Engineer: The target is the chemotaxis protein CheW from an Alphaproteobacteria bacterium.

Target sequence: MTDNLVTDVRTMGSGGKDGGQNFVTMIVADQLFGVPVLDVHDVFIPTKLAHVPMAAPEVAGVLNLRGRIVTAIDLRCRLGYPPLDDGVQVMAVVIEHHGEPYSLLIDSVGEVLNLADASYERNPVNLDQRWRDVSGGVYRLEDKLMVVLQLEKIIETGSGAIAA

Starting binder: MKDLREIFEKVFRLLLKLHKHFRKNGLSIEDVYKELKKNGIKVRELYEDKDGNIYVEILLKDKDGKEYYMLPIISKKSFSIKLYRQ

Folding the sequences together gives this model.
């Protein structure tokens, strides 16, 4: 079944070339973040997670996603924000990095935005330090910034918390 | 508009819209079909399983003639898009 599954959508057909890129936006602590749509495997309402002893604080646990064990990272915790109140529903977005899926727990999922490459900027020098730590750059929107999440920066700290 | 990546992104956008709408109002297979058709997505088949997951079969060919099956899956709680080579 899975041996003819395409895991990297970018391998379909010719490359894109319209001078823009589509992002799935998401909200964490009232800040807008984005990831490329082509990196996203699933969007879902998370259920109970299996706790992982000795994991970094930002590792919320693991979940079974259609037979695969996927690490869930609490992005709010990763960024140093206080937890949401009990009973507040969060969302999860599954993103692939080097063939490995990770679930990011976020406050909410926004929309798909097509953003022009010309609107991309490297991190401003005064970007919030919490965001800078996970940022792959920003897009300047009309009234706000969208911070591009860089999954390797997110998981580098989360996976590096293993003190064996 | 002939790029399979563009079709994937368009379907993704539509599924996200449907998911948000139907979290509050319920999800019907007819609503999924109407939204896809309205947006020019040619659907080969739709069906719902016993758990309420709606599967959408979309047959695609790339510019080289390679065939793919795109399989969006949507429910009240989730959505994803699986893609298979023929």
């Amino acid at each position: 079944m899975t041996d003819n599954l395409v895991t990297d959508v970018r391998t379909m057909g010719s490359g894109g070339k319209d001078g823009g890129q589509n992002f799935v936006t998401m909200i964490v602590a009232d800040q807008l973040f984005g990831v490329p749509v082509l990196d996203v495997h699933d969007v879902f309402i998370p259920t109970k997670l299996a706790h992982v002893p000795m994991a970094a604080p930002e590792v919320a646990g693991v979940l079974n996603l259609r037979g695969r064990i996927v690490t869930a990272i609490d992005l709010r915790c990763r960024l140093g924000y206080p937890p949401l109140d009990d009973g507040v529903q969060v969302m999860a977005v599954v993103i692939e990095h080097h063939g490995e899926p990770y679930s990011l727990l976020i406050d909410s999922v926004g929309e798909v935005l097509n953003l022009a490459d010309a609107s991309y900027e490297r991190n401003p020098v005064n970007l919030d330090q919490r965001w800078r730590d996970v940022s792959g750059g920003v897009y300047r929107l009309e009234d706000k910034l969208m911070v591009v999440l860089q999954l390797e920066k997110i998981i580098e700290t989360g996976s590096g918390a293993i003190a064996a | 508009m002939k790029d399979l990546r563009e079709i994937f992104e368009k379907v993704f956008r539509l599924l996200l819209k449907l998911h948000k709408h139907f979290r509050k109002n319920g999800l019907s297979i007819e609503d999924v079909y109407k939204e896809l058709k309205k947006n020019g997505i040619k659907v080969r088949e739709l069906y719902e399983d016993k758990d309420g997951n709606i599967y959408v079969e979309i047959l695609l060919k790339d510019k080289d003639g390679k065939e793919y099956y795109m399989l969006p899956i949507i429910s009240k709680k989730s959505f994803s898009i699986k893609l298979y080579r023929q």

Analyst: All structures and binding effects here are computed predictions, with no experimental test behind them.

Engineer: What do D3S and R23I do? Binder D3 grazes the target's S14–G16 loop, while R23 rests on target I45 and hydrogen-bonds to Q89.

Analyst: The variant ranks far worse, with no reliable bound pose. Losing arginine's reach and hydrogen bond is a plausible cause, though neither replacement is isolated.

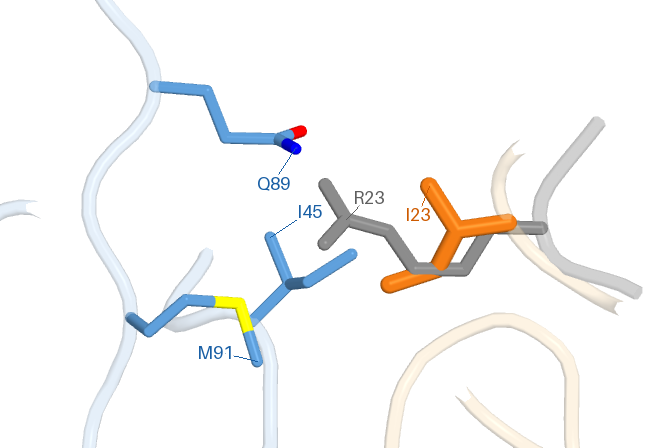
R23I near target I45, Q89 and M91, with the old side chain gray, the new one orange and target residues blue. These views use one predicted model apiece and draw its polar contacts as dashes; the text follows the consensus of the predictions, so the two can differ.

Engineer: And K77Q with S78G? Binder K77, in a loop, makes a backbone hydrogen bond with target I45, and S78, in the final strand, lies against target F44.

Analyst: Predicted affinity is higher, and this becomes the parent sequence. Q77 keeps the bond, G78 only brushes the target, and binder I81 gains a backbone bond with target H41. Like-charge approaches from binder E6 and K82 to target D18 and R66 disappear. Either replacement might help the strand settle.

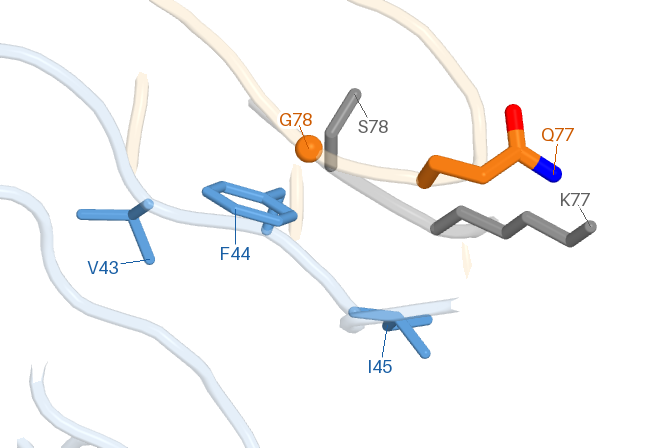
K77Q and S78G beside target V43, F44 and I45.

Engineer: What about L4F and I81W? Binder L4, in the first helix, skims target V9, and I81 has that backbone bond.

Analyst: It ranks worse. F4 meets target M12, and W81 keeps the bond while adding contacts with target V9, V40 and H41. Binder E9 leaves target L38, however, so the bulk may disturb the helix's fit.

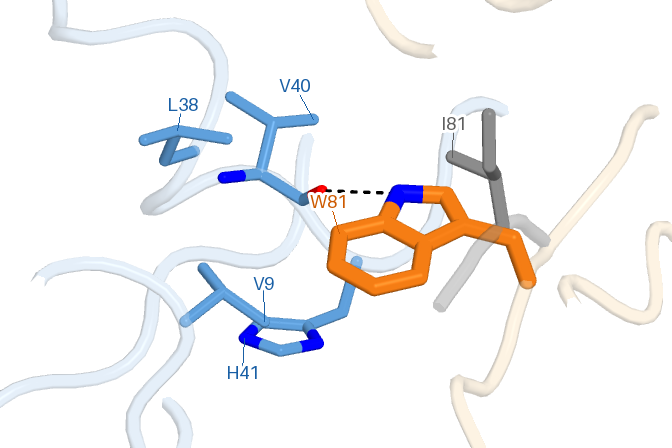
I81W among target V9, L38, V40 and H41.

Engineer: Suppose L4E comes with S80I, where the serine lightly touches target H41, D42 and R66?

Analyst: Predicted affinity is far lower, and the binder cannot be placed confidently. A charge near target V9 or a branched hydrophobe among polar residues could be responsible.

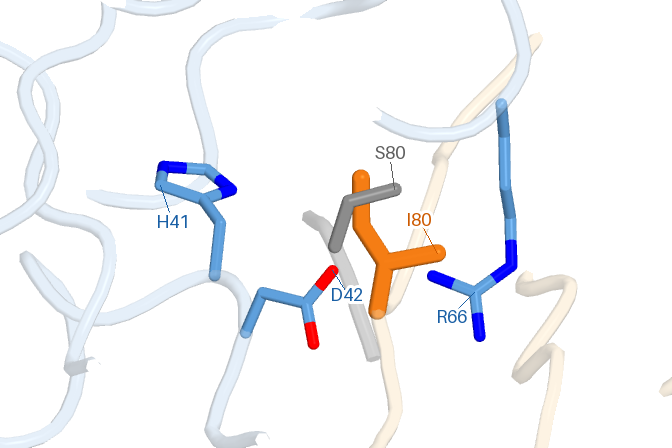
S80I near target H41, D42 and R66.

Engineer: How do E9D and K61L fare? Binder E9 hydrogen-bonds to target N22 and contacts V37 and L38. K61, in the second strand, pairs its backbone with target T7 and V9.

Analyst: They rank far worse. L61 keeps the pairing and touches target D8, while binder D9 retains only target N22. Aspartate seems too short to reach the hydrophobic pair, though K61L may contribute.

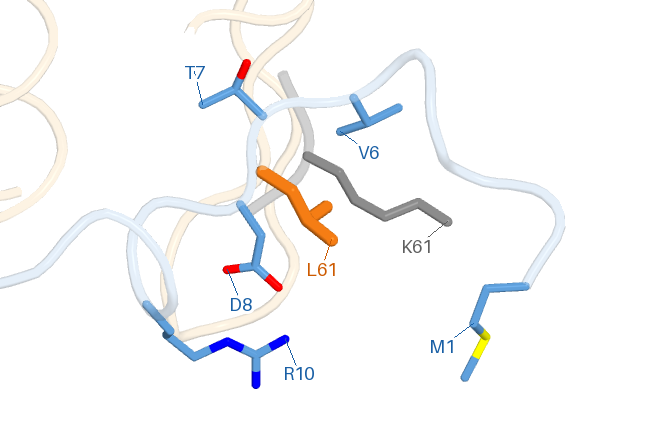
K61L beside target V6, T7, D8 and R10.

Engineer: And K61L with G78W, where the glycine just brushes target V43 and F44?

Analyst: That ranks far worse, without a dependable pose. Tryptophan may crowd the strand, but K61L again prevents a clean attribution.

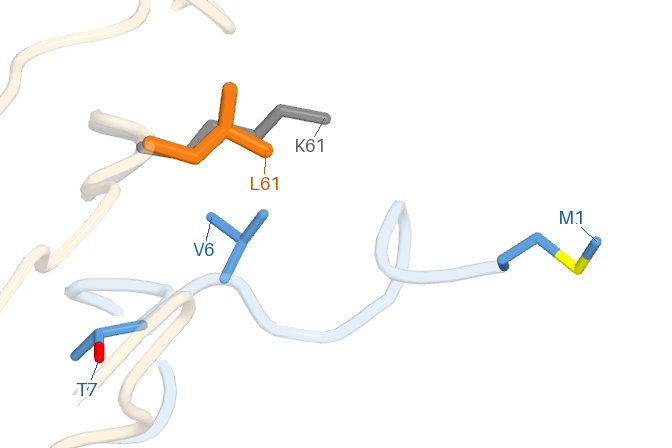
K61L near target M1, V6 and T7.

Engineer: What of F12Y and R13D in the helix? F12 sits against target V24, V37, V40 and V112. R13 hydrogen-bonds to target N22 and the V112 backbone.

Analyst: Predicted affinity is much lower, and the pose shifts. Y12 leaves target V37 and V40 and bonds to the G110 backbone, while D13 lies near target E111. A hydroxyl in a greasy patch and repulsion between acids could both hurt.

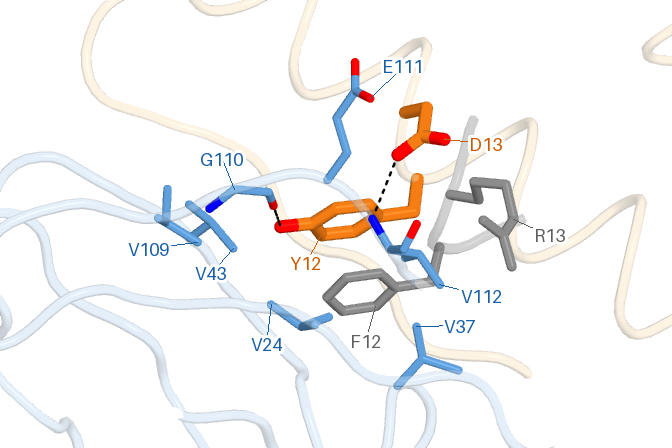
F12Y and R13D with target V24, V37, G110, E111 and V112.

Engineer: How about D3T and S75G? In the parent sequence, binder D3 contacts target V9, and S75 has no lasting contact.

Analyst: The ranking is about unchanged, so the parent sequence stays. T3 meets target R10, and binder M1 gains contacts along target D8–R10, which apparently add little.

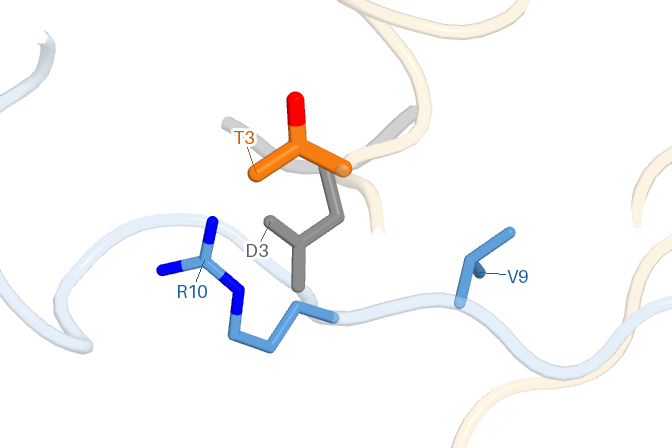
D3T beside target V9 and R10.

Engineer: What happens with E9N and F79M? Binder E9 spans target N22, V37 and L38, while F79 both packs and backbone-pairs with target V43.

Analyst: The variant ranks far worse, and no trustworthy pose emerges. Shortening one side chain and removing the other's ring may weaken helix and strand contacts together.

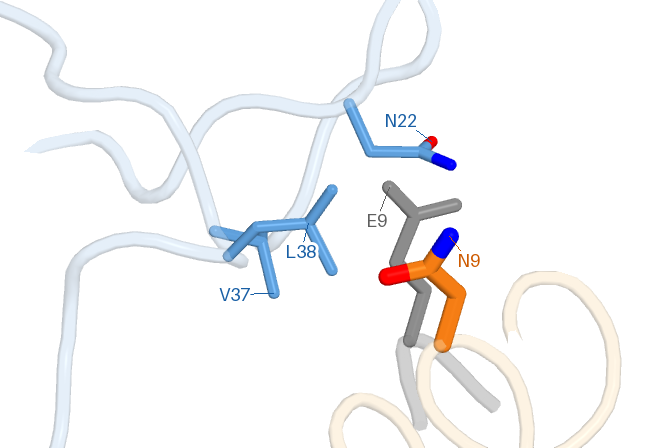
E9N overlaid on the parent sequence's pose, near target N22, V37 and L38.

Engineer: And D3F with L4N? Both old residues touch target V9, L4 only faintly.

Analyst: Predicted affinity is lower. In a shifted pose, F3 reaches target V9 and L38, while binder N4 makes no stable contact. The new packing may come at the expense of the helix's placement.

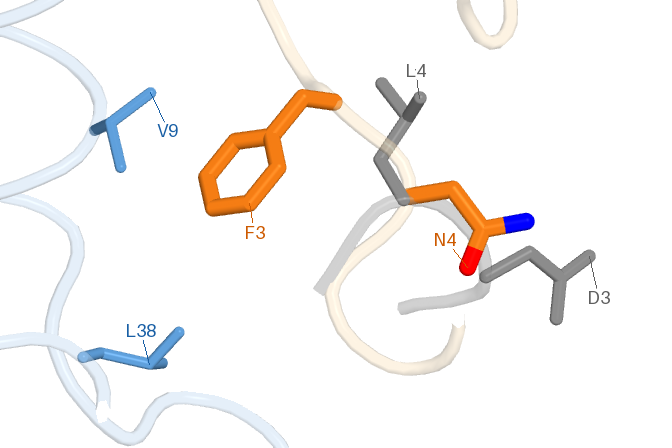
D3F and L4N near target V9 and L38.

Engineer: What about I7L and D62E? Binder I7 nestles against target V9 and M12, and D62 grazes that same valine.

Analyst: It ranks worse. Neither new residue holds a contact, and binder E9 loses target L38. Isoleucine's shape may suit this loop better, though D62E could also matter.

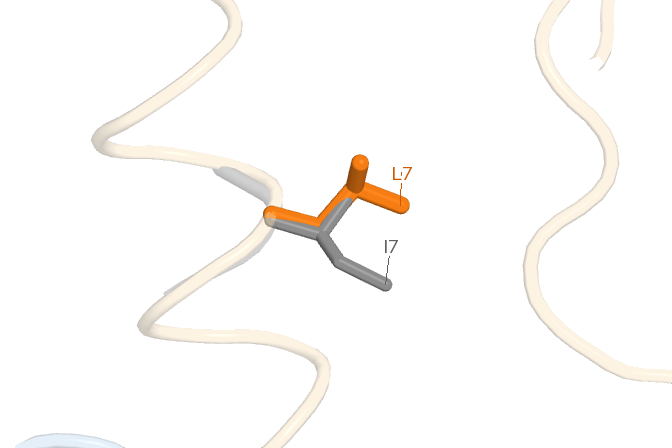
I7L, with no target residue close enough to draw.

Engineer: Consider R13A and L60V. R13 bonds to target N22 and V112, and L60 leans on target T7.

Analyst: Predicted affinity is about level, and neither is kept. A13 still touches target V112, V60 loses contact, and binder I81 loses its backbone bond. New bonds from binder R5 and K20 to the backbones of target M12 and V109 may compensate. The arginine looks dispensable.

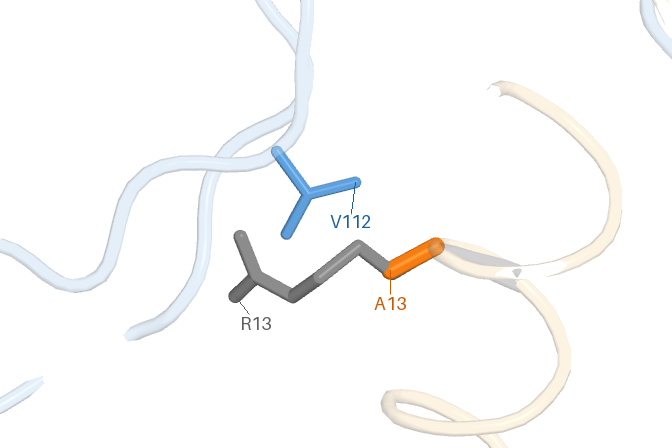
R13A beside target V112.

Engineer: And D3S with L59D? Binder D3 touches target V9, while L59 contacts target V6 and pairs with the T7 backbone.

Analyst: It ranks about the same, leaving the parent sequence in place. Both positions lose their contacts, so the contacts don't explain the tie. Tolerance of D3S here points toward R23I as the earlier problem.

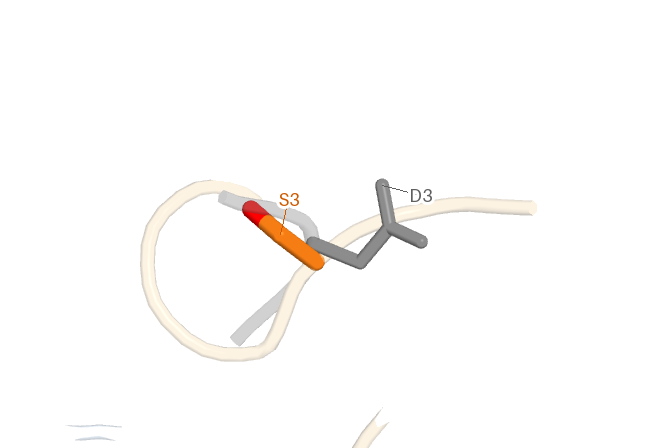
D3S, with no target residue within drawing range.

Engineer: What do H19F and F79R do? H19, on the helix, skims target M91, and F79 lies on target V43.

Analyst: They rank far worse, with no convincing pose. As with methionine, losing the ring at 79 is a suspect, and arginine also puts charge against a valine. H19F's share is unknown.

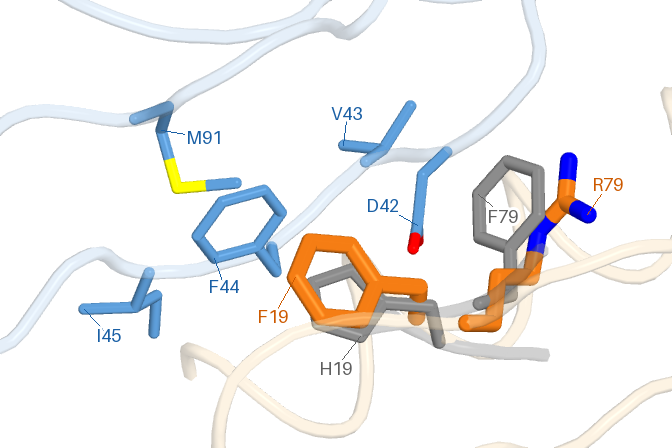
F79R and H19F near target D42, V43, F44, I45 and M91.

Engineer: How about M1H and F22A? Neither binder residue has a steady target contact.

Analyst: This ranks better and becomes the parent sequence. Neither new residue engages the target, although binder L60 gains contact with target V9. The effect may be indirect, and the contacts don't reveal which replacement matters.

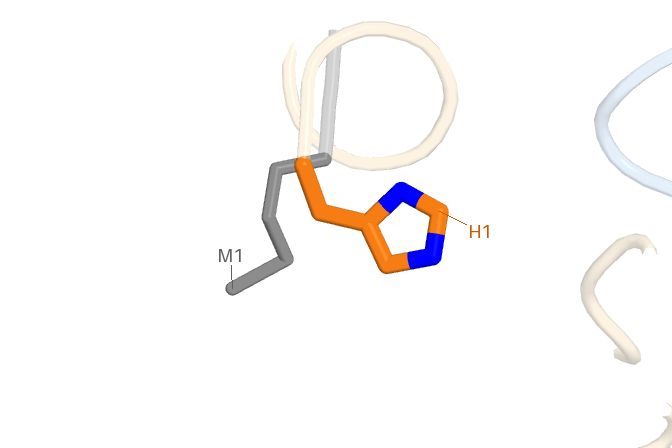
M1H, with no target residue near enough to show.

Engineer: What about F12Y with K42E? F12 occupies the valine patch. K42, in a binder loop, lies along target N4–V6 and bonds to T7 through its backbone.

Analyst: Predicted affinity is far lower. The pose moves, with Y12 still on the patch but E42 detached. Losing the loop contact may be costly, though tyrosine is common to both poor variants at position 12.

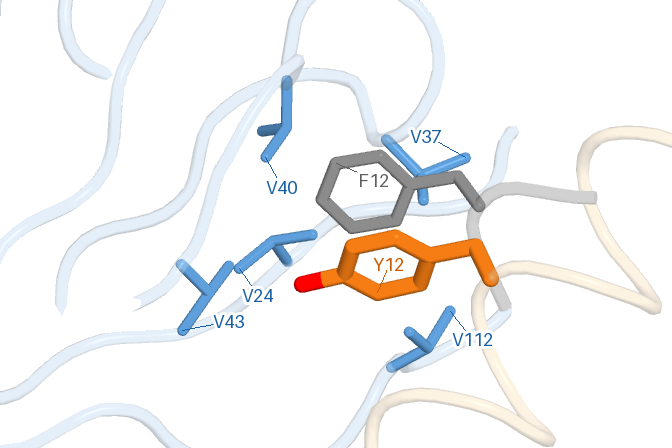
F12Y among target V24, V37, V40, V43 and V112.

Engineer: And K76W with G78W? K76 only brushes target I45, as G78 does target V43 and F44.

Analyst: The pair ranks far worse. W76 presses on target I45 and W78 on target F44 and R66, but the pose shifts and binder I7 loses target M12. Both variants carrying W78 fare badly, suggesting limited room there.

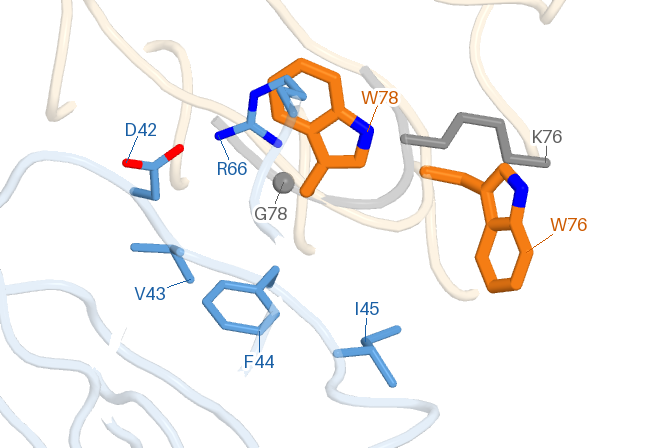
G78W and K76W near target V43, F44, I45 and R66.

Engineer: What of E9M and L60Y? Binder E9 bonds to target N22 and contacts V37 and L38, while L60 touches target T7 and V9.

Analyst: Predicted affinity is much lower. In a shifted pose, M9 still touches target N22 and V37 but loses the hydrogen bond and L38, and Y60 disengages. Glutamate may combine reach and polarity in a way that aspartate, asparagine and methionine cannot, though none appears alone.

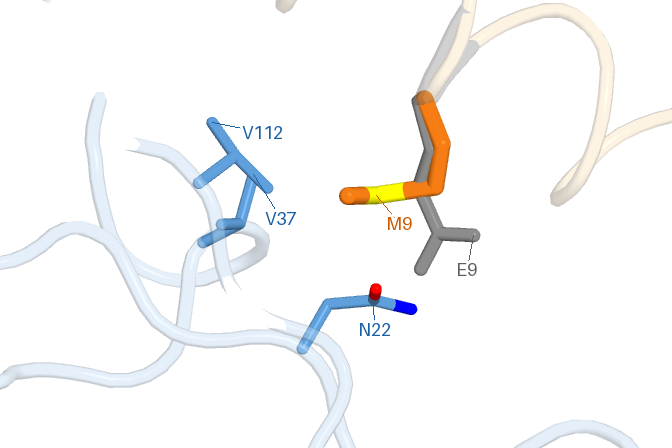
E9M beside target N22, V37 and V112.

Engineer: Which design ranks best overall?

Analyst: The one carrying M1H, F22A, K77Q and S78G. It ranks far better than the start, with a confidently predicted interface.

Final binder: HKDLREIFEKVFRLLLKLHKHARKNGLSIEDVYKELKKNGIKVRELYEDKDGNIYVEILLKDKDGKEYYMLPIISKQGFSIKLYRQ

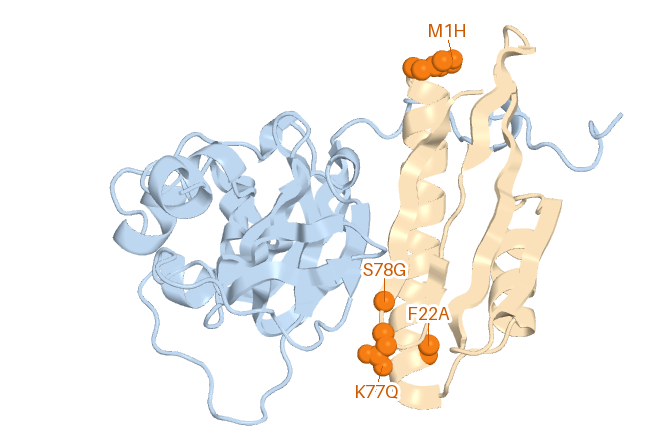
The final complex, with the target pale blue, the binder pale orange and side chains that differ from the start as orange spheres.

Engineer: So what does this target want from a binder?

Analyst: The predictions favor a helix with glutamate at 9 spanning target N22, V37 and L38, phenylalanine at 12 on the valine patch, and arginine at 23 reaching target I45 and Q89. They also favor backbone pairing from binder 77, 79 and 81 to target I45, V43 and H41, with a small residue at 78 and phenylalanine at 79. Binder I7, K42 and K61 hold the target's N-terminal loop, while binder positions 3, 13 and 59 tolerate some smaller side chains.

Because the replacements come in pairs, these preferences are inferences. They argue against tryptophan along the final strand, charge against target V43, an acid beside target E111, and extra bulk that gains local contacts while displacing the helix.